The target is a ProQ/FINO family protein from Ancylobacter.

Target sequence: MSETAPSPVVQDPAVLERRRRAQRKRDRKRAMVVRDILAERFPRCFMPKGEPKLPLKIGIYNDIKAAAPDIGGRRLFLALRDYTTGGTYLAAMREGADRIGLDGWPDGKVSAEQAADAQRRLRGKSRRISRDNVDDQDRAA

Starting minibinder: MKKVLKEIEEFINAYEDKAYDENDEEMVKLLKELKEAVEKGDKEKIEKVKKDIKKLLEKMSKPYTWERKPFDELLSKL

Predicted structure:
């Protein structure tokens, strides 16, 4: 086969969408495994899914890399993104709230800009969930 | 090359699943452009998209708590 062969032909948009959905589900599971590890190792800073969260210290990624070097950097990044985009985390991002380091001590504060960003993301999350529910109903019809 | 494409796809999925604002949507767009450019071996496009991702990250970094380092590591492979 030639290295310059044309791209594979896309056969069925519905099959491609199912594959992307399955991959996203698998990626979420991988992220949750690491989030559970973080909550167990650093329980003063990381809370389990569904529980009220605390804003995280800026720079906490490097602190975790130093304290738990067994967690790969890419896995850690994906877990932190999943954690910090959750509704309970975004709700905790209020102006003036303390940011919390791995040891549970305050280190920095949430700025007005950061709180406004969290509110925009919460609104976007609500819109996204409503859209997904409507799309699922339409397909079933 | 396959490993880098898989890593790019993981970043796409992480942002696409939770694209809650305009910056997240732009990151998804740029990461998809990066993946396509890497698949085609378009070196000029790869460098342009890398610059655009870095500019977007500078705009985004202040609201986020994690470091930019994972993106730097990904892009350094390209």
């Amino acid at each position: 086969m030639s290295e310059t062969a044309p791209s594979p032909v896309v056969q069925d948009p519905a099959v491609l969408e199912r594959r992307r959905r399955a991959q996203r589900k698998r990626d979420r599971k991988r992220a949750m495994v690491v989030r559970d590890i973080l909550a167990e190792r650093f329980p003063r800073c990381f809370m389990p899914k569904g529980e009220p969260k605390l804003p995280l210290k800026i720079g906490i990624y490097n602190d975790i890399k130093a304290a738990a070097p067994d967690i790969g950097g890419r896995r850690l990044f994906l877990a932190l993104r999943d954690y910090t985009t959750g509704g309970t985390y975004l709700a905790a991002m209020r102006e003036g709230a303390d940011r919390i380091g791995l040891d549970g001590w305050p280190d920095g504060k949430v700025s007005a800009e950061q709180a406004a960003d969290a509110q925009r993301r919460l609104r976007g999350k609500s819109r996204r969930i409503s859209r997904d529910n409507v799309d699922d109903q339409d397909r079933a019809a | 090359m396959k490993k880098v494409l898989k890593e790019i796809e993981e970043f796409i999925n992480a942002y696409e699943d939770k694209a809650y604002d305009e910056n997240d949507e732009e990151m998804v767009k740029l990461l998809k452009e990066l993946k396509e450019a890497v698949e085609k071996g378009d070196k000029e496009k790869i460098e342009k998209v890398k610059k655009d991702i870095k500019k977007l990250l500078e705009k985004m970094s202040k609201p986020y708590t994690w470091e930019r380092k994972p993106f730097d590591e990904l892009l350094s492979k390209l």

All structures and changes in binding described here are predicted, and none is measured.

## Variant 1: Lys18Arg + Tyr64Arg

The binder's loop residue Lys18 forms a salt bridge to target Asp82 and hydrogen bonds to Arg81 and Thr85; binder Tyr64 grazes target Ile58 and Arg121. Following these swaps, the binder is predicted to bind about as strongly as before, so the starting design remains the running best. Arg18 keeps the salt bridge and Arg64 adds one to target Asp117, but both sit near positive target residues, which may cancel the gain.

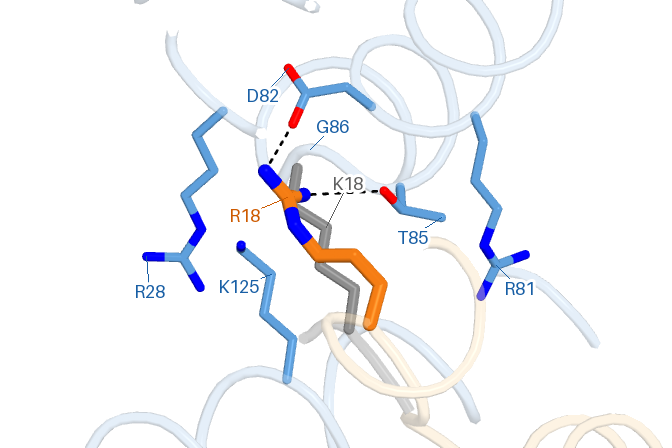
Lys18Arg near target Arg81, Asp82 and Thr85, with the old side chain gray, the new one orange and target residues blue. Each close-up shows one of several predicted models, with close polar atoms joined by dashes; only those that persist from model to model count as bonds in the text.

## Variant 2: Asn13Leu + Asp17Trp

In the binder's first helix, Asn13 hydrogen-bonds to target Asp27, Asp17 pairs with target Arg28, and both rest against target Arg24. The computed call is that binding is sharply down, and the pair is dropped. No reliable complex emerges; hydrophobic side chains probably suit this charged patch poorly.

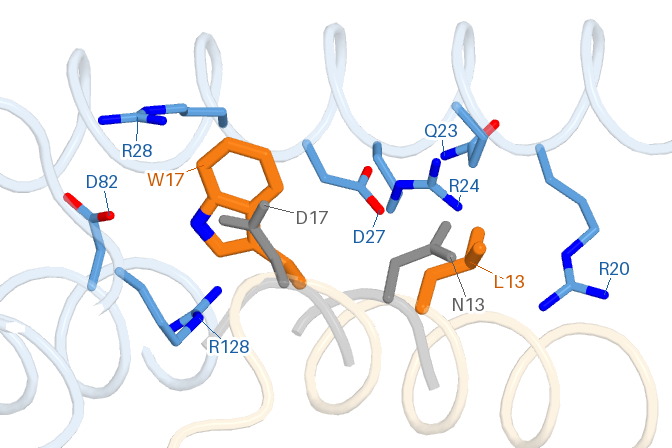
Asn13Leu + Asp17Trp near target Arg24, Asp27 and Arg28.

## Variant 3: Tyr20Glu + Asp21Ser

The binder's loop residue Tyr20 lies across target Thr85, Arg121, Gly124 and Lys125, while its neighbor Asp21 pairs with that arginine. With these swaps present, the binder's hold is expected to loosen greatly, and neither is kept. The model finds no dependable pose, plausibly because glutamate cannot replace the ring's broad packing surface.

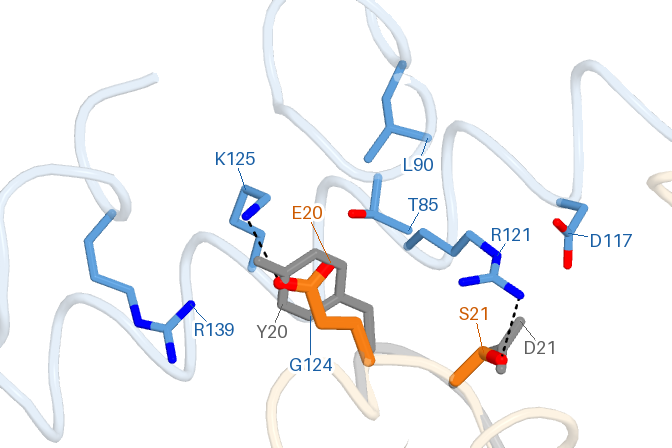
Tyr20Glu + Asp21Ser near target Thr85, Arg121 and Lys125.

## Variant 4: Tyr64Ile + Thr65Met

In the binder's later loop, Tyr64 brushes target Ile58 and Arg121, and Thr65 rests on target Leu56. As for the predicted consequences, binding roughly holds, leaving the running best unchanged. Met65 settles against target Ile58, which Ile64 only skims. Trading one small hydrophobic contact for another seems to add little.

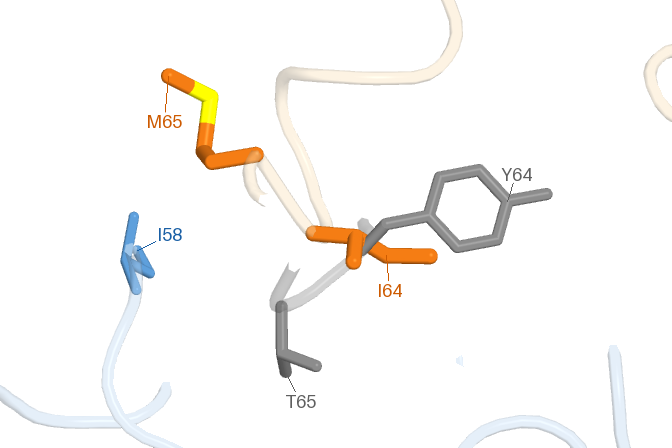
Tyr64Ile + Thr65Met beside target Ile58, with the old binder overlaid on the new pose.

## Variant 5: Glu10Lys + Glu67Leu + Lys69Met

Binder Glu10 forms a salt bridge to target Arg74. In the binder's last helix, Glu67 lies against target Tyr61 and Asn62, which Lys69 hardly reaches. In this variant, the modelled interaction is greatly weakened, and the swaps are discarded. The binder cannot be placed with confidence. A positive charge facing Arg74 is a likely cause, though the other swaps may contribute.

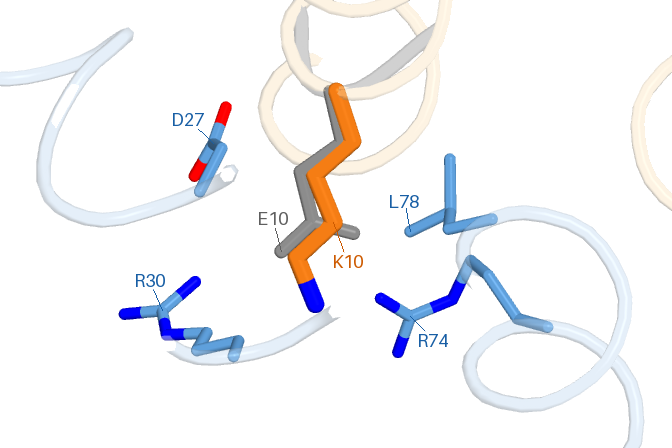
Glu10Lys near target Arg30 and Arg74, with the variant overlaid on the earlier design's pose.

## Variant 6: Lys18Tyr + Ala19Ile + Trp66Gln

Binder Lys18 pairs with target Asp82, Ala19 grazes target Arg128, and Trp66, in the last helix, nestles among target Phe77, Leu80, Arg81 and Thr84. In this model, the trio appears to leave the binder far worse at binding, so it is set aside. No trustworthy pose results. Losing both a salt bridge and a large ring in a hydrophobic patch could explain that.

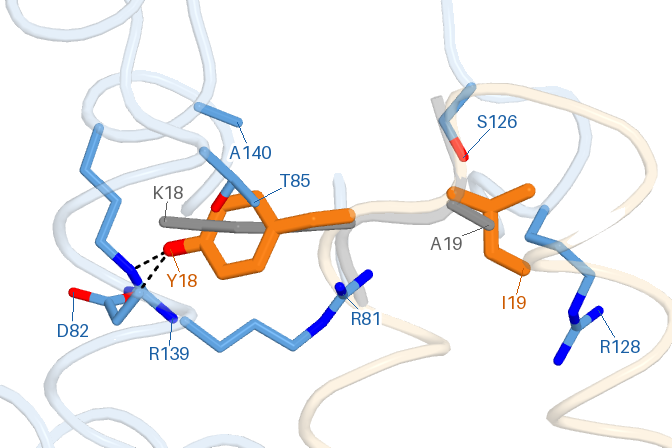
Lys18Tyr + Ala19Ile near target Asp82, Thr85 and Arg128.

## Variant 7: Tyr15Arg + Tyr20Trp

Binder Tyr15, in the first helix, lies against target Phe77 and Arg81; binder Tyr20 covers the target's Arg121 to Lys125 stretch. Following these swaps, the binder is predicted to bind much more weakly, and neither goes forward. Its placement is uncertain. Arg15 may be repelled by Arg81, or tryptophan may fit poorly at position 20.

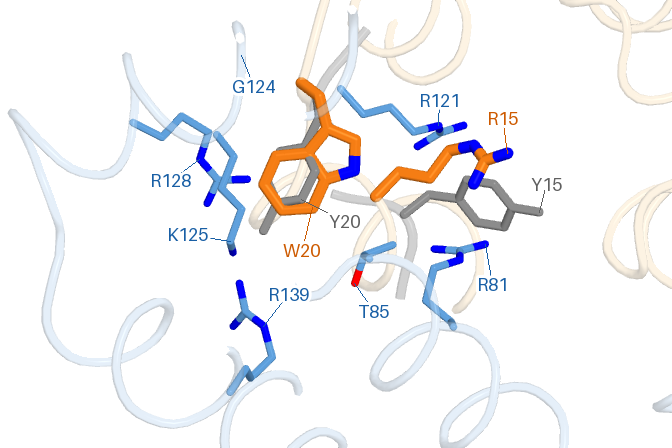
Tyr15Arg + Tyr20Trp near target Arg81, Arg121 and Lys125.

## Variant 8: Glu7Asp + Lys18Glu

Binder Glu7 reaches from the first helix to pair with target Arg74, while binder Lys18 pairs with target Asp82. The prediction here is that binding is far down, and the pair is rejected. Without a convincing pose the cause is conjecture: Glu18 would face a like charge, and the shorter Asp7 may fall short of its partner.

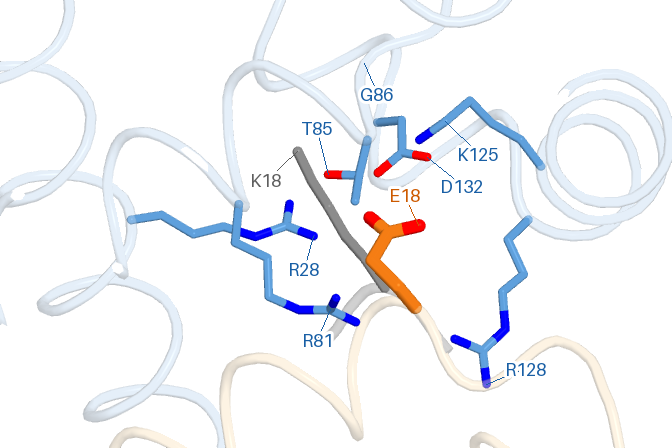
Lys18Glu near target Arg81, Thr85 and Lys125.

## Variant 9: Tyr15Trp + Lys18Trp

Binder Tyr15 sits against target Phe77 and Arg81, and binder Lys18 engages target Asp82 and Thr85. Provided both swaps are present, the modelled hold loosens drastically, so the running best stands. No credible complex forms in the model. The bulky rings may crowd the target surface, and Trp18 cannot form a salt bridge.

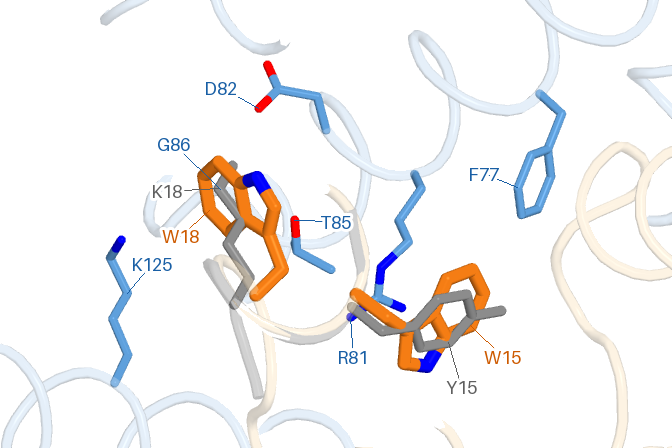
Tyr15Trp + Lys18Trp near target Phe77, Arg81 and Asp82, with the variant overlaid on the earlier design's pose.

## Variant 10: Lys18Val + Trp66Glu

These swaps replace the binder's lysine facing target Asp82 and its tryptophan against target Phe77 and Leu80. The consequence is that predicted binding worsens greatly, and both are dropped. The pose is unresolved. Valine offers no charge for Asp82, and glutamate probably makes a poor partner for hydrophobic side chains.

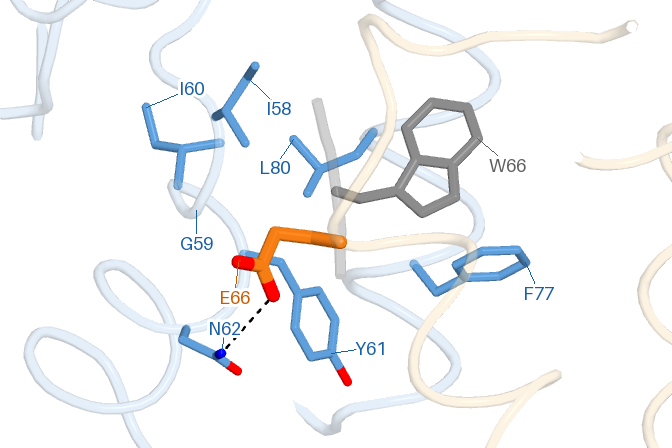
Trp66Glu near target Tyr61, Phe77 and Leu80.

## Variant 11: Ser61Ile + Pro63Gly

In the binder's later loop, Ser61 has no lasting target contact and Pro63 skims target Arg99 and Gln114. In this variant, the predicted interaction is strengthened, making it the running best. Neither new residue touches the target much. Elsewhere, binder Ala14 meets target Phe77 and binder Glu73 hydrogen-bonds to target Tyr61, while some other contacts lapse. A more flexible loop may let the helices reseat, but the contacts give no clear explanation.

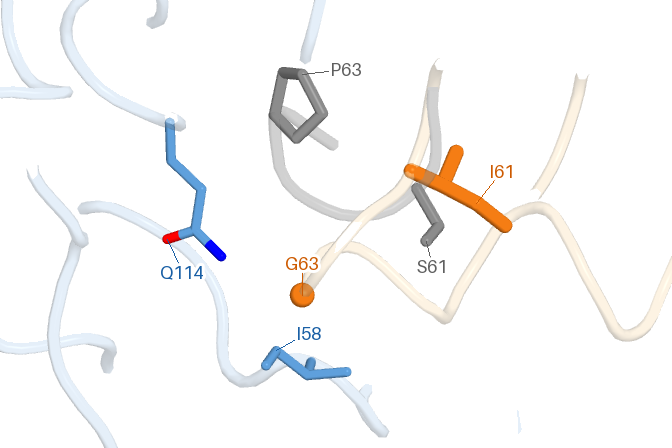
Ser61Ile + Pro63Gly near target Ile58 and Gln114, with the old binder overlaid on the new pose.

## Variant 12: Asn13Tyr + Pro70Trp

Binder Asn13 rests on target Arg24, and Pro70, in the last helix, sits against target Tyr61 and Phe77. In this model, the pair appears to leave the binder much worse at binding, and it is not kept. Tyr13 only grazes the target. Trp70 adds contacts with target Gly73 and Arg74, but binder Glu73 loses its hydrogen bond to target Tyr61, suggesting the large ring displaces its neighbors.

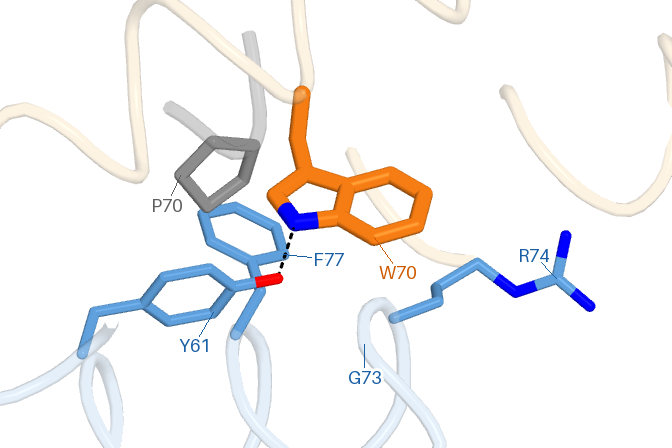
Pro70Trp among target Tyr61, Gly73, Arg74 and Phe77.

## Variant 13: Asp21Arg + Pro70Val

Binder Asp21 pairs with target Arg121 but lies near target Asp117; binder Pro70 touches target Tyr61 and Phe77. Following these swaps, the binder is expected to bind more weakly, so the running best stays. Val70 keeps proline's contacts. Arg21 pairs with Asp117 but presses against target Arg120 and Arg121, where repulsion may outweigh the new salt bridge.

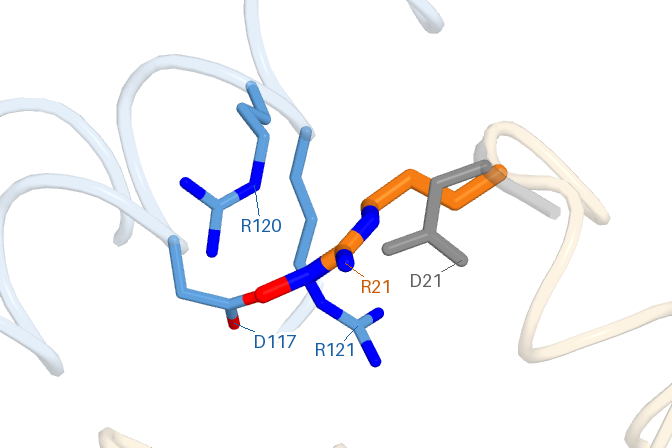
Asp21Arg beside target Asp117, Arg120 and Arg121.

## Variant 14: Lys6Glu + Lys62Gly + Pro70Ala

Binder Lys6, in the first helix, has no stable target contact, loop residue Lys62 makes a backbone hydrogen bond with target Gln114, and Pro70 touches target Tyr61 and Phe77. The computed call is that binding is up, and all three swaps join the running best. Glu6 just reaches target Arg74, Gly62 loses contact, and Ala70 keeps only Tyr61. Binder Asp17 gains a salt bridge to target Arg24. Less positive charge probably suits this arginine-rich surface, though no swap is tested alone.

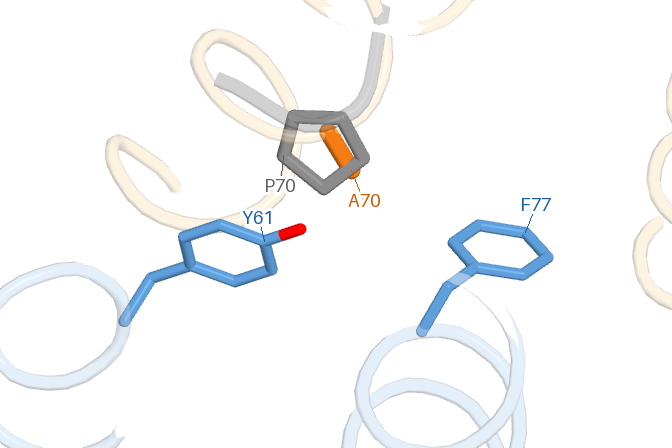
Pro70Ala beside target Tyr61 and Phe77.

## Variant 15: Glu7Thr + Glu73Lys

Binder Glu7 lies against target Arg74, while Glu73, in the last helix, hydrogen-bonds to target Tyr61 and pairs with target Lys65. With these swaps present, the hold is predicted to loosen greatly, and both are discarded. Thr7 still touches Arg74, but Lys73 has no steady partner, which points to the charge reversal as the likelier cause.

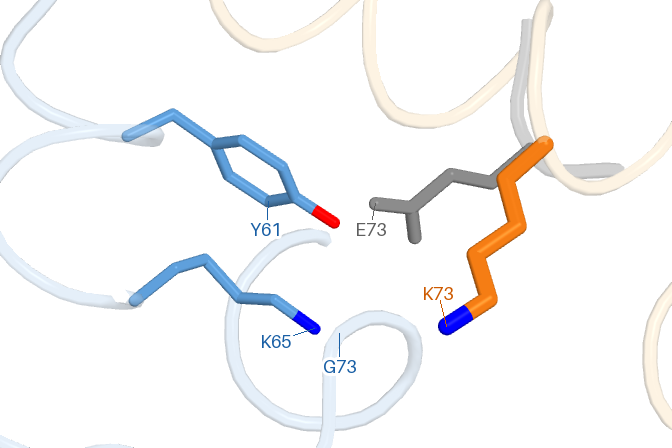
Glu73Lys near target Tyr61, Lys65 and Gly73.

## Variant 16: Asp17Glu + Gly62Asn

Binder Asp17 forms salt bridges to target Arg24 and Arg28, whereas binder Gly62 makes no steady contact. The modelled consequence is that binding worsens sharply, so the running best is unchanged. Glu17 keeps Arg28 but loses Arg24, and Asn62 hydrogen-bonds to target Asp117. The longer acid may fit less well between the arginines, or the loop may need glycine's flexibility.

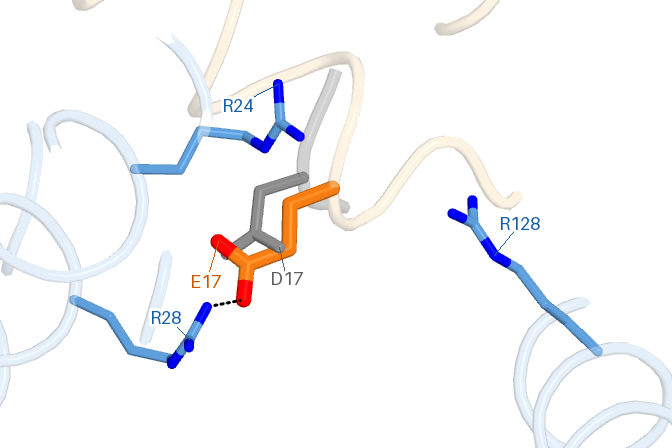
Asp17Glu near target Arg24, Arg28 and Arg128.

## Variant 17: Asp21Thr + Lys69Ala

Binder Asp21 sits between attraction to target Arg121 and repulsion from target Asp117; binder Lys69 lies against target Tyr61 and Asn62. In this variant, the predicted interaction is strengthened, and it becomes the running best. Thr21 rests on Arg121, and Ala69 keeps Tyr61. A neutral residue may suit the mixed charges around position 21, although removing another lysine could matter as much.

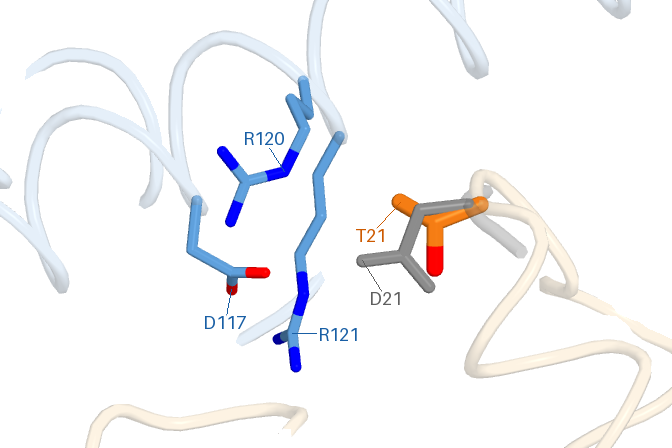
Asp21Thr beside target Asp117, Arg120 and Arg121.

## The final design

The best design overall carries Lys6Glu + Asp21Thr + Ser61Ile + Lys62Gly + Pro63Gly + Lys69Ala + Pro70Ala. It is predicted to bind far better than the start, with a confidently modelled interface.

Final sequence: MKKVLEEIEEFINAYEDKAYTENDEEMVKLLKELKEAVEKGDKEKIEKVKKDIKKLLEKMIGGYTWERAAFDELLSKL

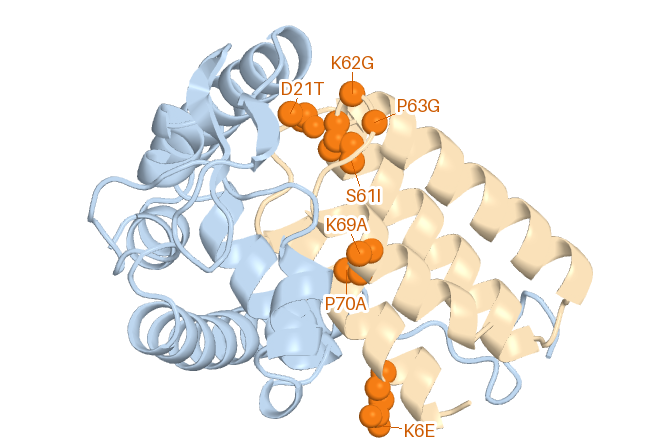
The final complex, with the target pale blue, the binder pale orange and side chains that differ from the start as orange spheres.

## What this target wants

The predictions favor acidic binder residues facing the target's positive charges: Glu6 and Glu10 at Arg74, Asp17 at Arg24 and Arg28, Asp24 and Glu67 at Arg81, and Glu73 at Lys65. Binder position 18 appears to need lysine or arginine for target Asp82.

They also favor keeping the binder's aromatic residues: Phe11, Tyr15 and Trp66 around target Phe77, and Tyr20 across target Arg121 to Lys125. Small side chains seem to suit the binder's remaining contact sites, with alanine at 69 and 70 against target Tyr61 and threonine at 21, alongside glycines at 62 and 63 in the loop.

The predictions disfavor reversing paired charges, replacing Trp66 with a polar residue, and adding bulky rings at binder positions 13, 17, 18 or 70. Because every variant combines swaps, each single-position preference remains an inference.